The target was a MarR family transcriptional regulator from the Rhizobium/Agrobacterium group.

Target sequence: MHRNPNDPKAVFGGAIVVFARRWRMFIDEKLAESGLTDASWTPLIYLHRLGDGLLQKELAAASGLDESSLVRLIDILSQRGLLERRIDPDDRRARRLYLTDDGRQTAAAIRLQLVALENELLADFSDGDVAAVLGICEGVEAKIEKAKSEIKARG

Starting minibinder sequence: PKSAVLRRALARAERILRRHDRGEDGDPAEALSSARRGYDAFFNAMVYDDDVDDDDRRVARRIVRLLL

Structure prediction before any mutation:
């Protein structure tokens, strides 16, 4: 069966992928213009919200980043004075992550900038419109998770 | 109330895992997926809110440890 190019469901997947890339690129450009860190700001936001003292593997799990990618980002953020590693007093082989005062201020500034940018981008749309889009995404994600669970059960 | 999503996600995941441990119909993969979805929903709702209390952080950290 040929896909009908005028059918919204036929173009949905491709449109979402392009949209997500452009959304993230716009946010990254705006944060860079504001003088905020050029490293990935994601670890700062997660650590700020979850609180100091996370293990590196906990931050990786929380943010969805793999540990090797996170190590590189933590090194960059540490060199810029935004976070530090401290030895766990109860396990000397474990490192826990802490925001510095500058890291806390940077995370707060990023949060405010994200709020402002997203309010601007969504200003012309109703809460109902946005909720409908989120509902579709949630429904599709649930089907994806079910399919992944069935694949794992076979393997 | 703003932490209710997290607490329901954790409770659901723990309930599924308990059923699995008893040899019933619990699926550990479903439990972790449910915990991840509730965590993501909470984090997305709270990323723009300054007012995350210590109890919410504690529950969120517990879910993160389940996901390890």
């Amino acid at each position: 069966m040929h896909r009908n190019p005028n059918d919204p469901k036929a173009v949905f997947g491709g449109a979402i992928v392009v949209f997500a890339r452009r959304w993230r690129m716009f946010i990254d450009e705006k944060l860079a213009e504001s003088g905020l860190t050029d490293a990935s700001w994601t670890p700062l936001i997660y650590l700020h919200r979850l609180g100091d003292g996370l293990l590196q593997k906990e931050l990786a799990a929380a943010s969805g980043l793999d540990e090797s990618s996170l190590v590189r980002l933590i090194d960059i953020l540490s060199q810029r004075g935004l976070l530090e590693r401290r030895i766990d007093p109860d396990d000397r082989r474990a490192r826990r992550l802490y925001l510095t005062d500058d890291g806390r201020q940077t995370a707060a500034a990023i949060r405010l900038q994200l709020v402002a940018l997203e309010n601007e981008l969504l200003a012309d749309f109703s809460d109902g419109d946005v909720a409908a889009v989120l509902g579709i995404c949630e429904g599709v994600e649930a089907k994806i998770e079910k399919a992944k669970s069935e694949i794992k059960a076979r393997g | 109330p703003k932490s209710a999503v997290l607490r329901r996600a954790l409770a659901r995941a723990e309930r599924i895992l308990r059923r699995h441990d008893r040899g019933e119909d619990g699926d550990p993969a479903e439990a972790l997926s449910s915990a991840r979805r509730g965590y993501d929903a909470f984090f997305n709702a709270m990323v723009y809110d300054d007012d995350v209390d210590d109890d919410d952080r504690r529950v969120a950290r517990r879910i993160v440890r389940l996901l390890l």

All structures and binding effects here were computed, not measured, and may be mistaken.

The first trial made two swaps in the binder, Y39I/D49E. Y39 had rested against target Y46 and A62 and hydrogen-bonded to the A62 backbone, while the backbone of D49 had bonded to target R49. The pair was predicted to be helpful and became the baseline. I39 had no steady contact, but the E49 backbone bonded to both target R49 and R111. Binder R36 picked up a bond to the target A62 backbone, and binder F43 lost touch with target I45. The added bonds may have outweighed the lost packing, though neither swap could be credited alone.

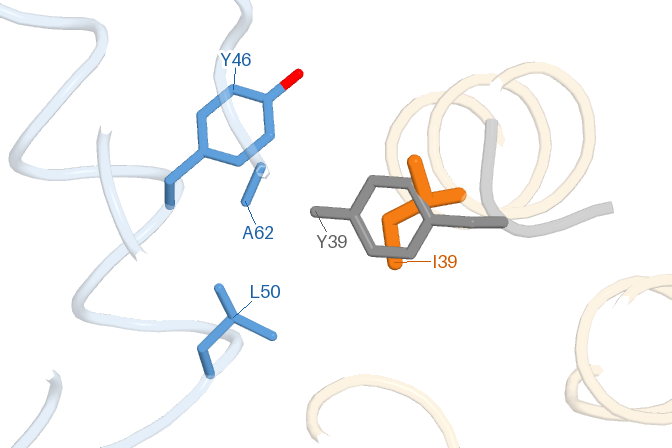
Y39I is shown with the old side chain in gray, the new one in orange, and target Y46, L50 and A62 in blue. Dashes in these pictures mark polar contacts in a single prediction; only those that persist from model to model count as bonds in the text.

V64Y replaced a valine in the binder's third helix that lay against target L50, E58 and A62. The calculation disfavored it, and the baseline stood. No reliable bound arrangement emerged, perhaps because tyrosine was too bulky for the space valine had filled.

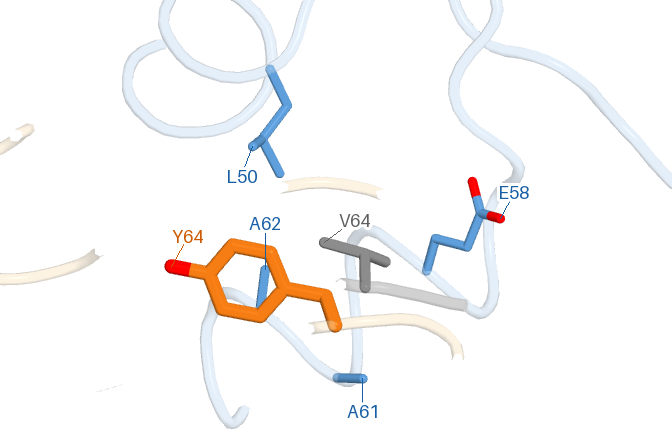
V64Y is shown beside target L50, E58, A61 and A62.

L68V shortened the binder's last residue, which leaned on target K57 and E58. This was a better predicted binder, and the swap was carried forward. Valine touched the same residues as leucine, so the contacts did not explain the gain.

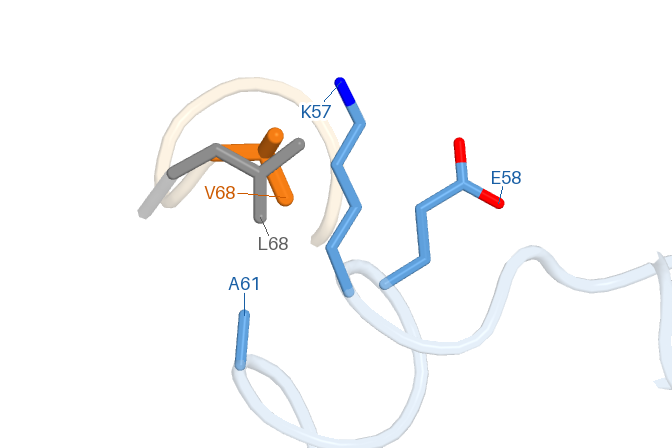
L68V appears with target K57, E58 and A61.

R61E reversed a charge in the third helix. The arginine had hydrogen-bonded to the backbone of target L50, G51 and D52 and lain against L54, close to the like charge of target R96. The swap was predicted to be very harmful and was dropped. The variant could not be placed with confidence. Glutamate cannot donate hydrogen bonds to backbone carbonyls, which probably mattered more than any relief of repulsion.

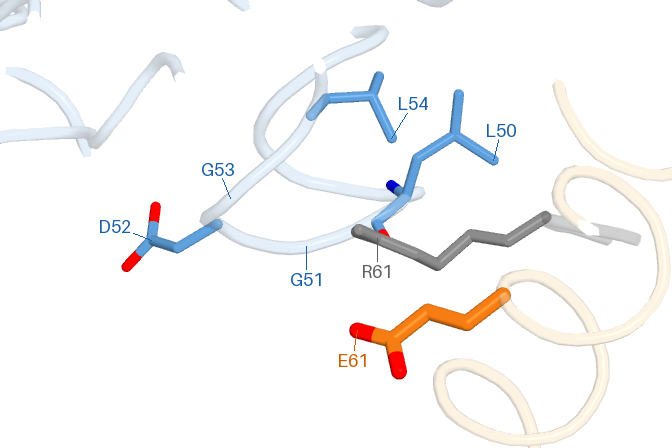
R61E is laid onto the earlier design's pose, with target L50, G51, D52, G53 and L54.

I39F changed a second-helix isoleucine that had no steady target contact. It was predicted to boost binding greatly and joined D49E and L68V in the baseline. The phenylalanine packed against target Y46, L50 and A62, while binder L67 lost contact with target A61. The ring likely covered a hydrophobic patch that the shorter, branched isoleucine could not reach.

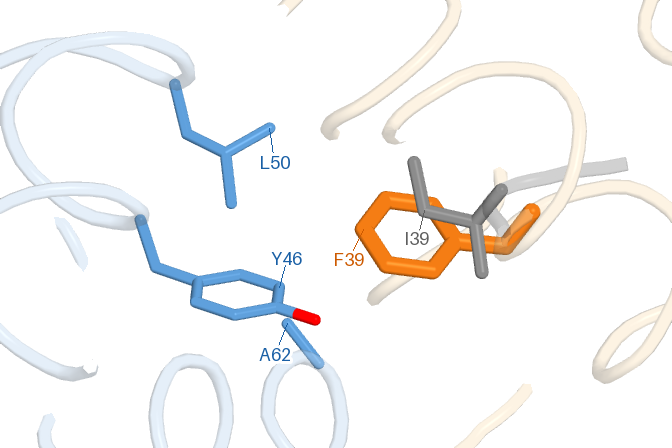
I39F is shown with target Y46, L50 and A62.

A29V enlarged a second-helix alanine that only grazed target K152. The swap was predicted to be harmless but no real help, and it was not kept. Valine found no lasting partner, although binder Y48 gained packing against target E118. Position 29 seemed too peripheral for a little extra bulk to matter.

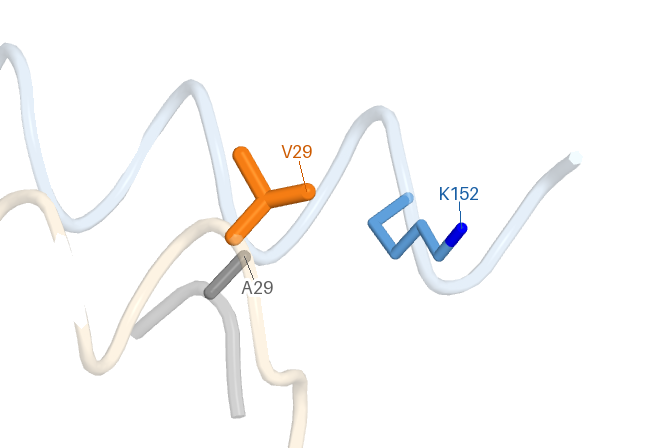
A29V appears near target K152.

A60Q put a longer, polar side chain in the third helix, where alanine had just brushed target L50. The result was a much poorer predicted binder and was set aside. Glutamine did pack against L50, but the binder shifted. Its E49 lost the backbone bond to target R111, and its R61 lost the bonds to target L50 and G51. Making room for glutamine apparently cost more than the new contact returned.

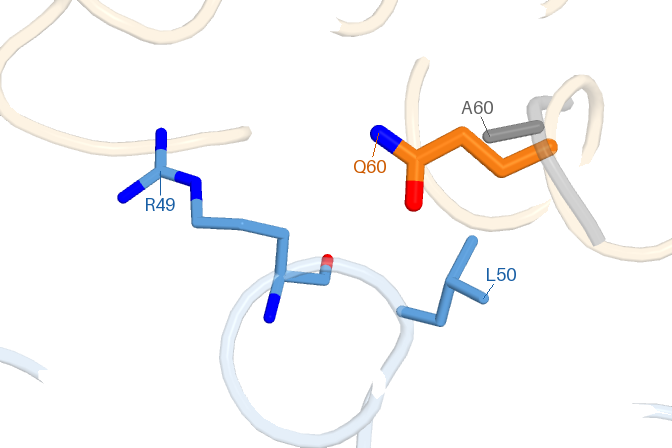
A60Q is shown beside target R49 and L50.

S33N/R65Y altered a second-helix serine that hydrogen-bonded to target E145 and a third-helix arginine that by then made only glancing contact with target E58. The calculation strongly disfavored the pair, leaving the baseline unchanged. There was no trustworthy model of the complex. A disrupted serine bond, an ill-fitting ring or the loss of positive charge near E58 could each have contributed.

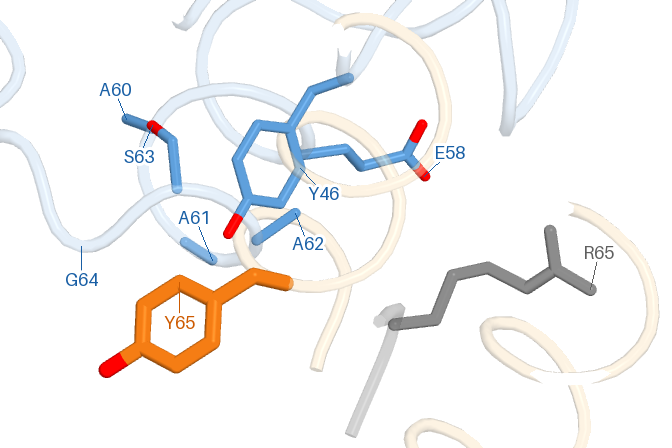
R65Y is laid onto the earlier design's pose, with target Y46, E58 and A60 through G64.

The next trial was E30A/Y48W, both in the second helix. E30 had touched and hydrogen-bonded to target S149 while sitting near the like charge of target E145. Y48 had packed against target V115 and bonded to E118. Together the swaps were predicted to be roughly neutral, and neither was retained. A30 made no steady contact. W48 spread over target V115, E118 and N119, with a backbone bond to R111, and binder R61 no longer sat close to target R96. Broader packing and less repulsion may have offset the lost side-chain bonds.

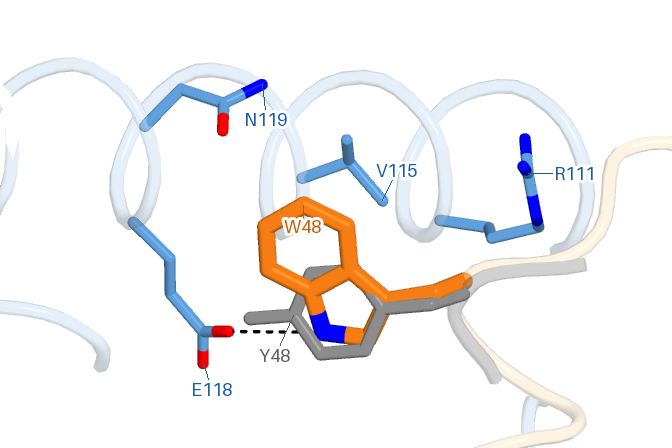
Y48W appears with target R111, V115, E118 and N119.

F39V/V68R exchanged the ring lying on target Y46, L50 and A62, along with the terminal valine on target K57 and E58. The combination was predicted to diminish binding sharply and was discarded. V39 scarcely reached A62, and R68 held no steady contact, although binder L67 regained target A61. Lost packing was the likely cause, but the share of each swap was unresolved.

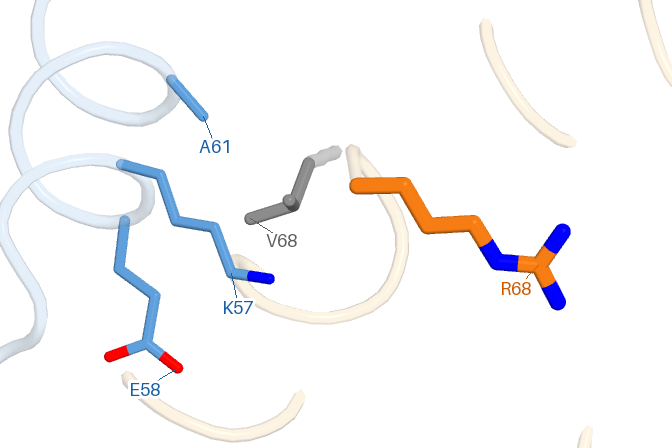
V68R is shown beside target K57, E58 and A61.

D27Y/R61L replaced a loop aspartate that formed a salt bridge with target K152, and the arginine that bonded to the target backbone from L50 to D52 and touched L54. This variant was a far poorer predicted binder and was not adopted. Its position on the target was uncertain. Leucine could not supply arginine's hydrogen bonds, consistent with R61E, though removing the salt bridge may also have hurt.

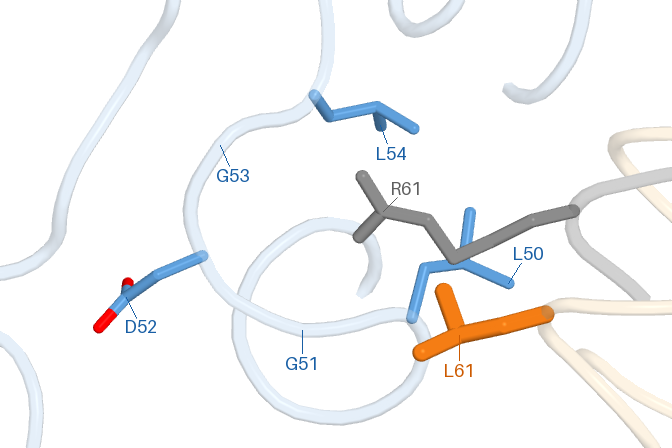
R61L is overlaid on the earlier design's pose, with target L50 through L54.

A60S/R65Q changed two third-helix residues in light contact with target L50 and E58, respectively. The swaps were predicted to be highly harmful, so the baseline stayed. No dependable complex was obtained, and such faint original contacts offered little explanation. Position 60 may have tolerated polar groups poorly, or the charge at 65 may have mattered more than its contact suggested.

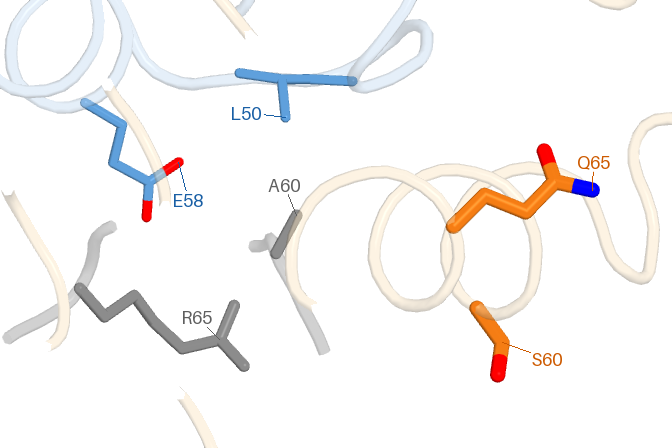
A60S/R65Q is laid onto the earlier design's pose, with target L50 and E58.

V52E introduced a charge at a binder loop valine that only skimmed target R49. It was heavily disfavored by the calculation and left out. The variant had no convincing placement, so the cause was unclear. One possibility was that another acid beside binder E49, D50 and D51 unsettled the loop, despite the nearby target arginine.

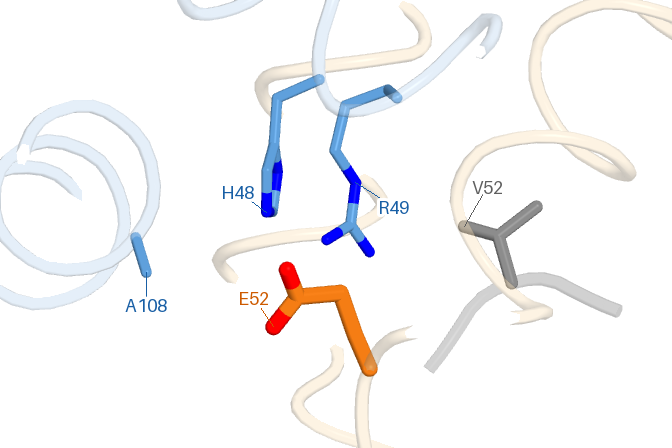
V52E is overlaid on the earlier design's pose, with target H48, R49 and A108.

F43Y added a hydroxyl to a second-helix ring nestled among target I45, Y46, R49 and L50. It was predicted to diminish binding greatly, and phenylalanine stayed. Tyrosine kept those contacts except L50, and binder M46 stopped packing against target R49. There were gains too: binder V52 met target R49, binder V64 met target L50, and binder R61 bonded to the target G53 backbone. These evidently did not compensate, perhaps because a hydroxyl was costly to bury in this largely nonpolar site.

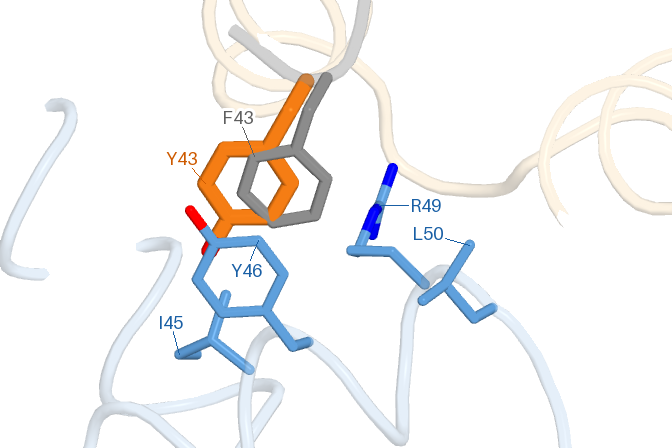
F43Y is shown among target I45, Y46, R49 and L50.

E49D/R65E restored the original aspartate at a loop position whose backbone bonded to target R49 and R111, and reversed the charge of the arginine grazing target E58. The pair gave a much poorer predicted binder and was dropped. No reliable contacts could be read. Repulsion between binder E65 and target E58 was plausible, as was a change in loop shape. Like the other R65 swaps, this one came with a partner, so its own effect was unknown.

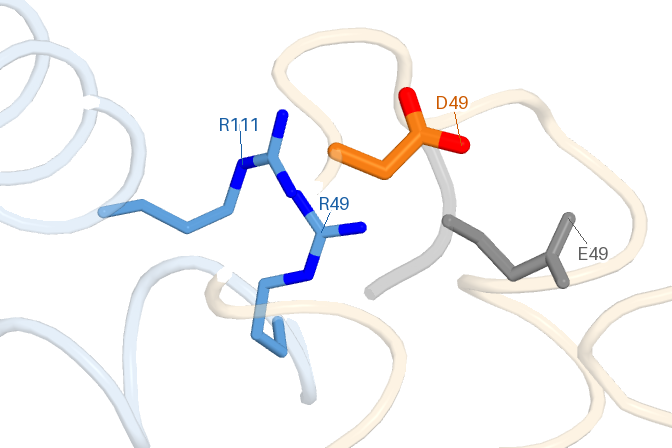
E49D is laid onto the earlier design's pose, with target R49 and R111.

F43E put an acid in place of the ring that contacted target I45, Y46, R49 and L50. The calculation strongly disfavored it, and the baseline held. Glutamate formed a salt bridge with R49 and still touched Y46, but it gave up I45 and L50. The backbones of binder M46 and E49 also lost their bonds to target R49. The charge pair seemed a poor trade for hydrophobic coverage and may have drawn the arginine from its other partners.

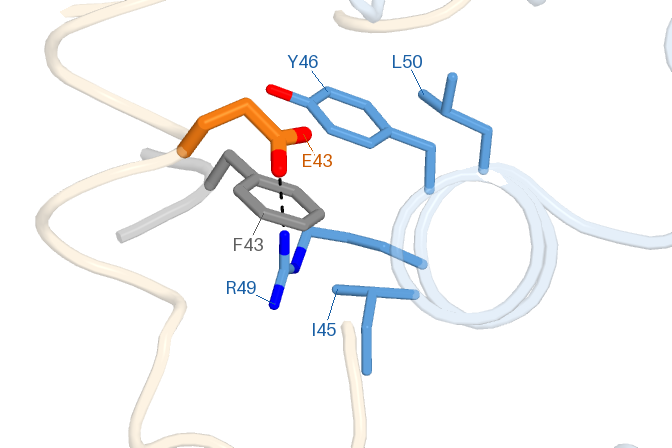
F43E appears with target I45, Y46, R49 and L50.

F39L/D51S replaced the ring on target Y46, L50 and A62 and a loop aspartate at the edge of target R49. It was predicted to be harmful and was not kept. Leucine reached only A62, S51 remained in marginal contact with R49, and binder M46 lost its packing on that arginine. The reduced coverage suggested again that position 39 benefited from a ring, although D51S could have contributed.

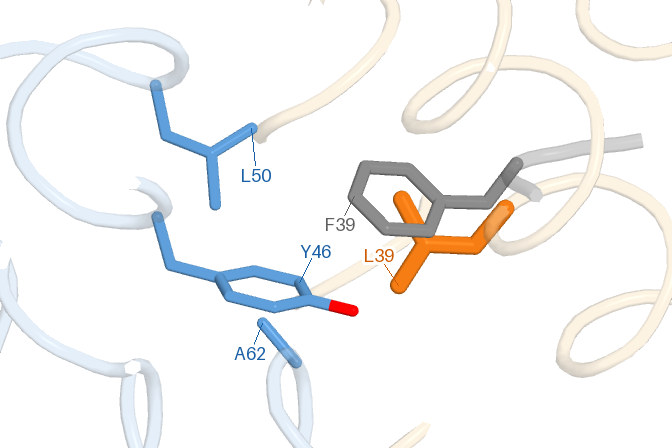
F39L is shown beside target Y46, L50 and A62.

The best design overall was the baseline set by the fifth trial, carrying Y39F/D49E/L68V relative to the start. It was a far better predicted binder than the starting design, with a confidently modelled interface.

Final sequence: PKSAVLRRALARAERILRRHDRGEDGDPAEALSSARRGFDAFFNAMVYEDDVDDDDRRVARRIVRLLV

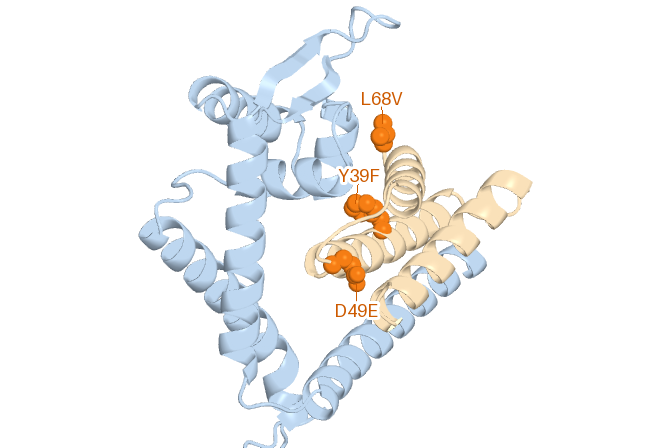
The whole final complex is shown with the target in pale blue, the binder in pale orange and the side chains that differ from the start as orange spheres.

The predictions favored a binder that covered the target's hydrophobic patch at I45, Y46, L50 and A62 with phenylalanines at binder positions 39 and 43. Beside that patch, they favored arginine at binder 61, donating hydrogen bonds to the target backbone from L50 to D52. Compact side chains did best at binder 60 (alanine) and at 64 and 68 (valine). Glutamate at binder 49 and arginine at 65 belonged to the preferred design, though neither was tested alone.

Polar contacts surrounded this core in the model. The backbones of binder M46, V47 and E49 engaged target R49 and R111, and binder R36 and R57 bonded to the target's main chain. Binder D27 and D50 formed salt bridges with target K152 and R111, while binder S33 and Y48 bonded to target E145 and E118. Binder position 29 tolerated a swap, as did 30 and 48 together.

The calculations argued against polar groups at binder 43, smaller aliphatic residues at 39, added bulk at 60 or 64, an acid at 52 and loss of the arginine at 61. They also gave no support to adding a charge merely because the target had an opposite one nearby: glutamates at binder 43, 52 and 61 were each introduced near a target arginine, and each was predicted to diminish binding greatly.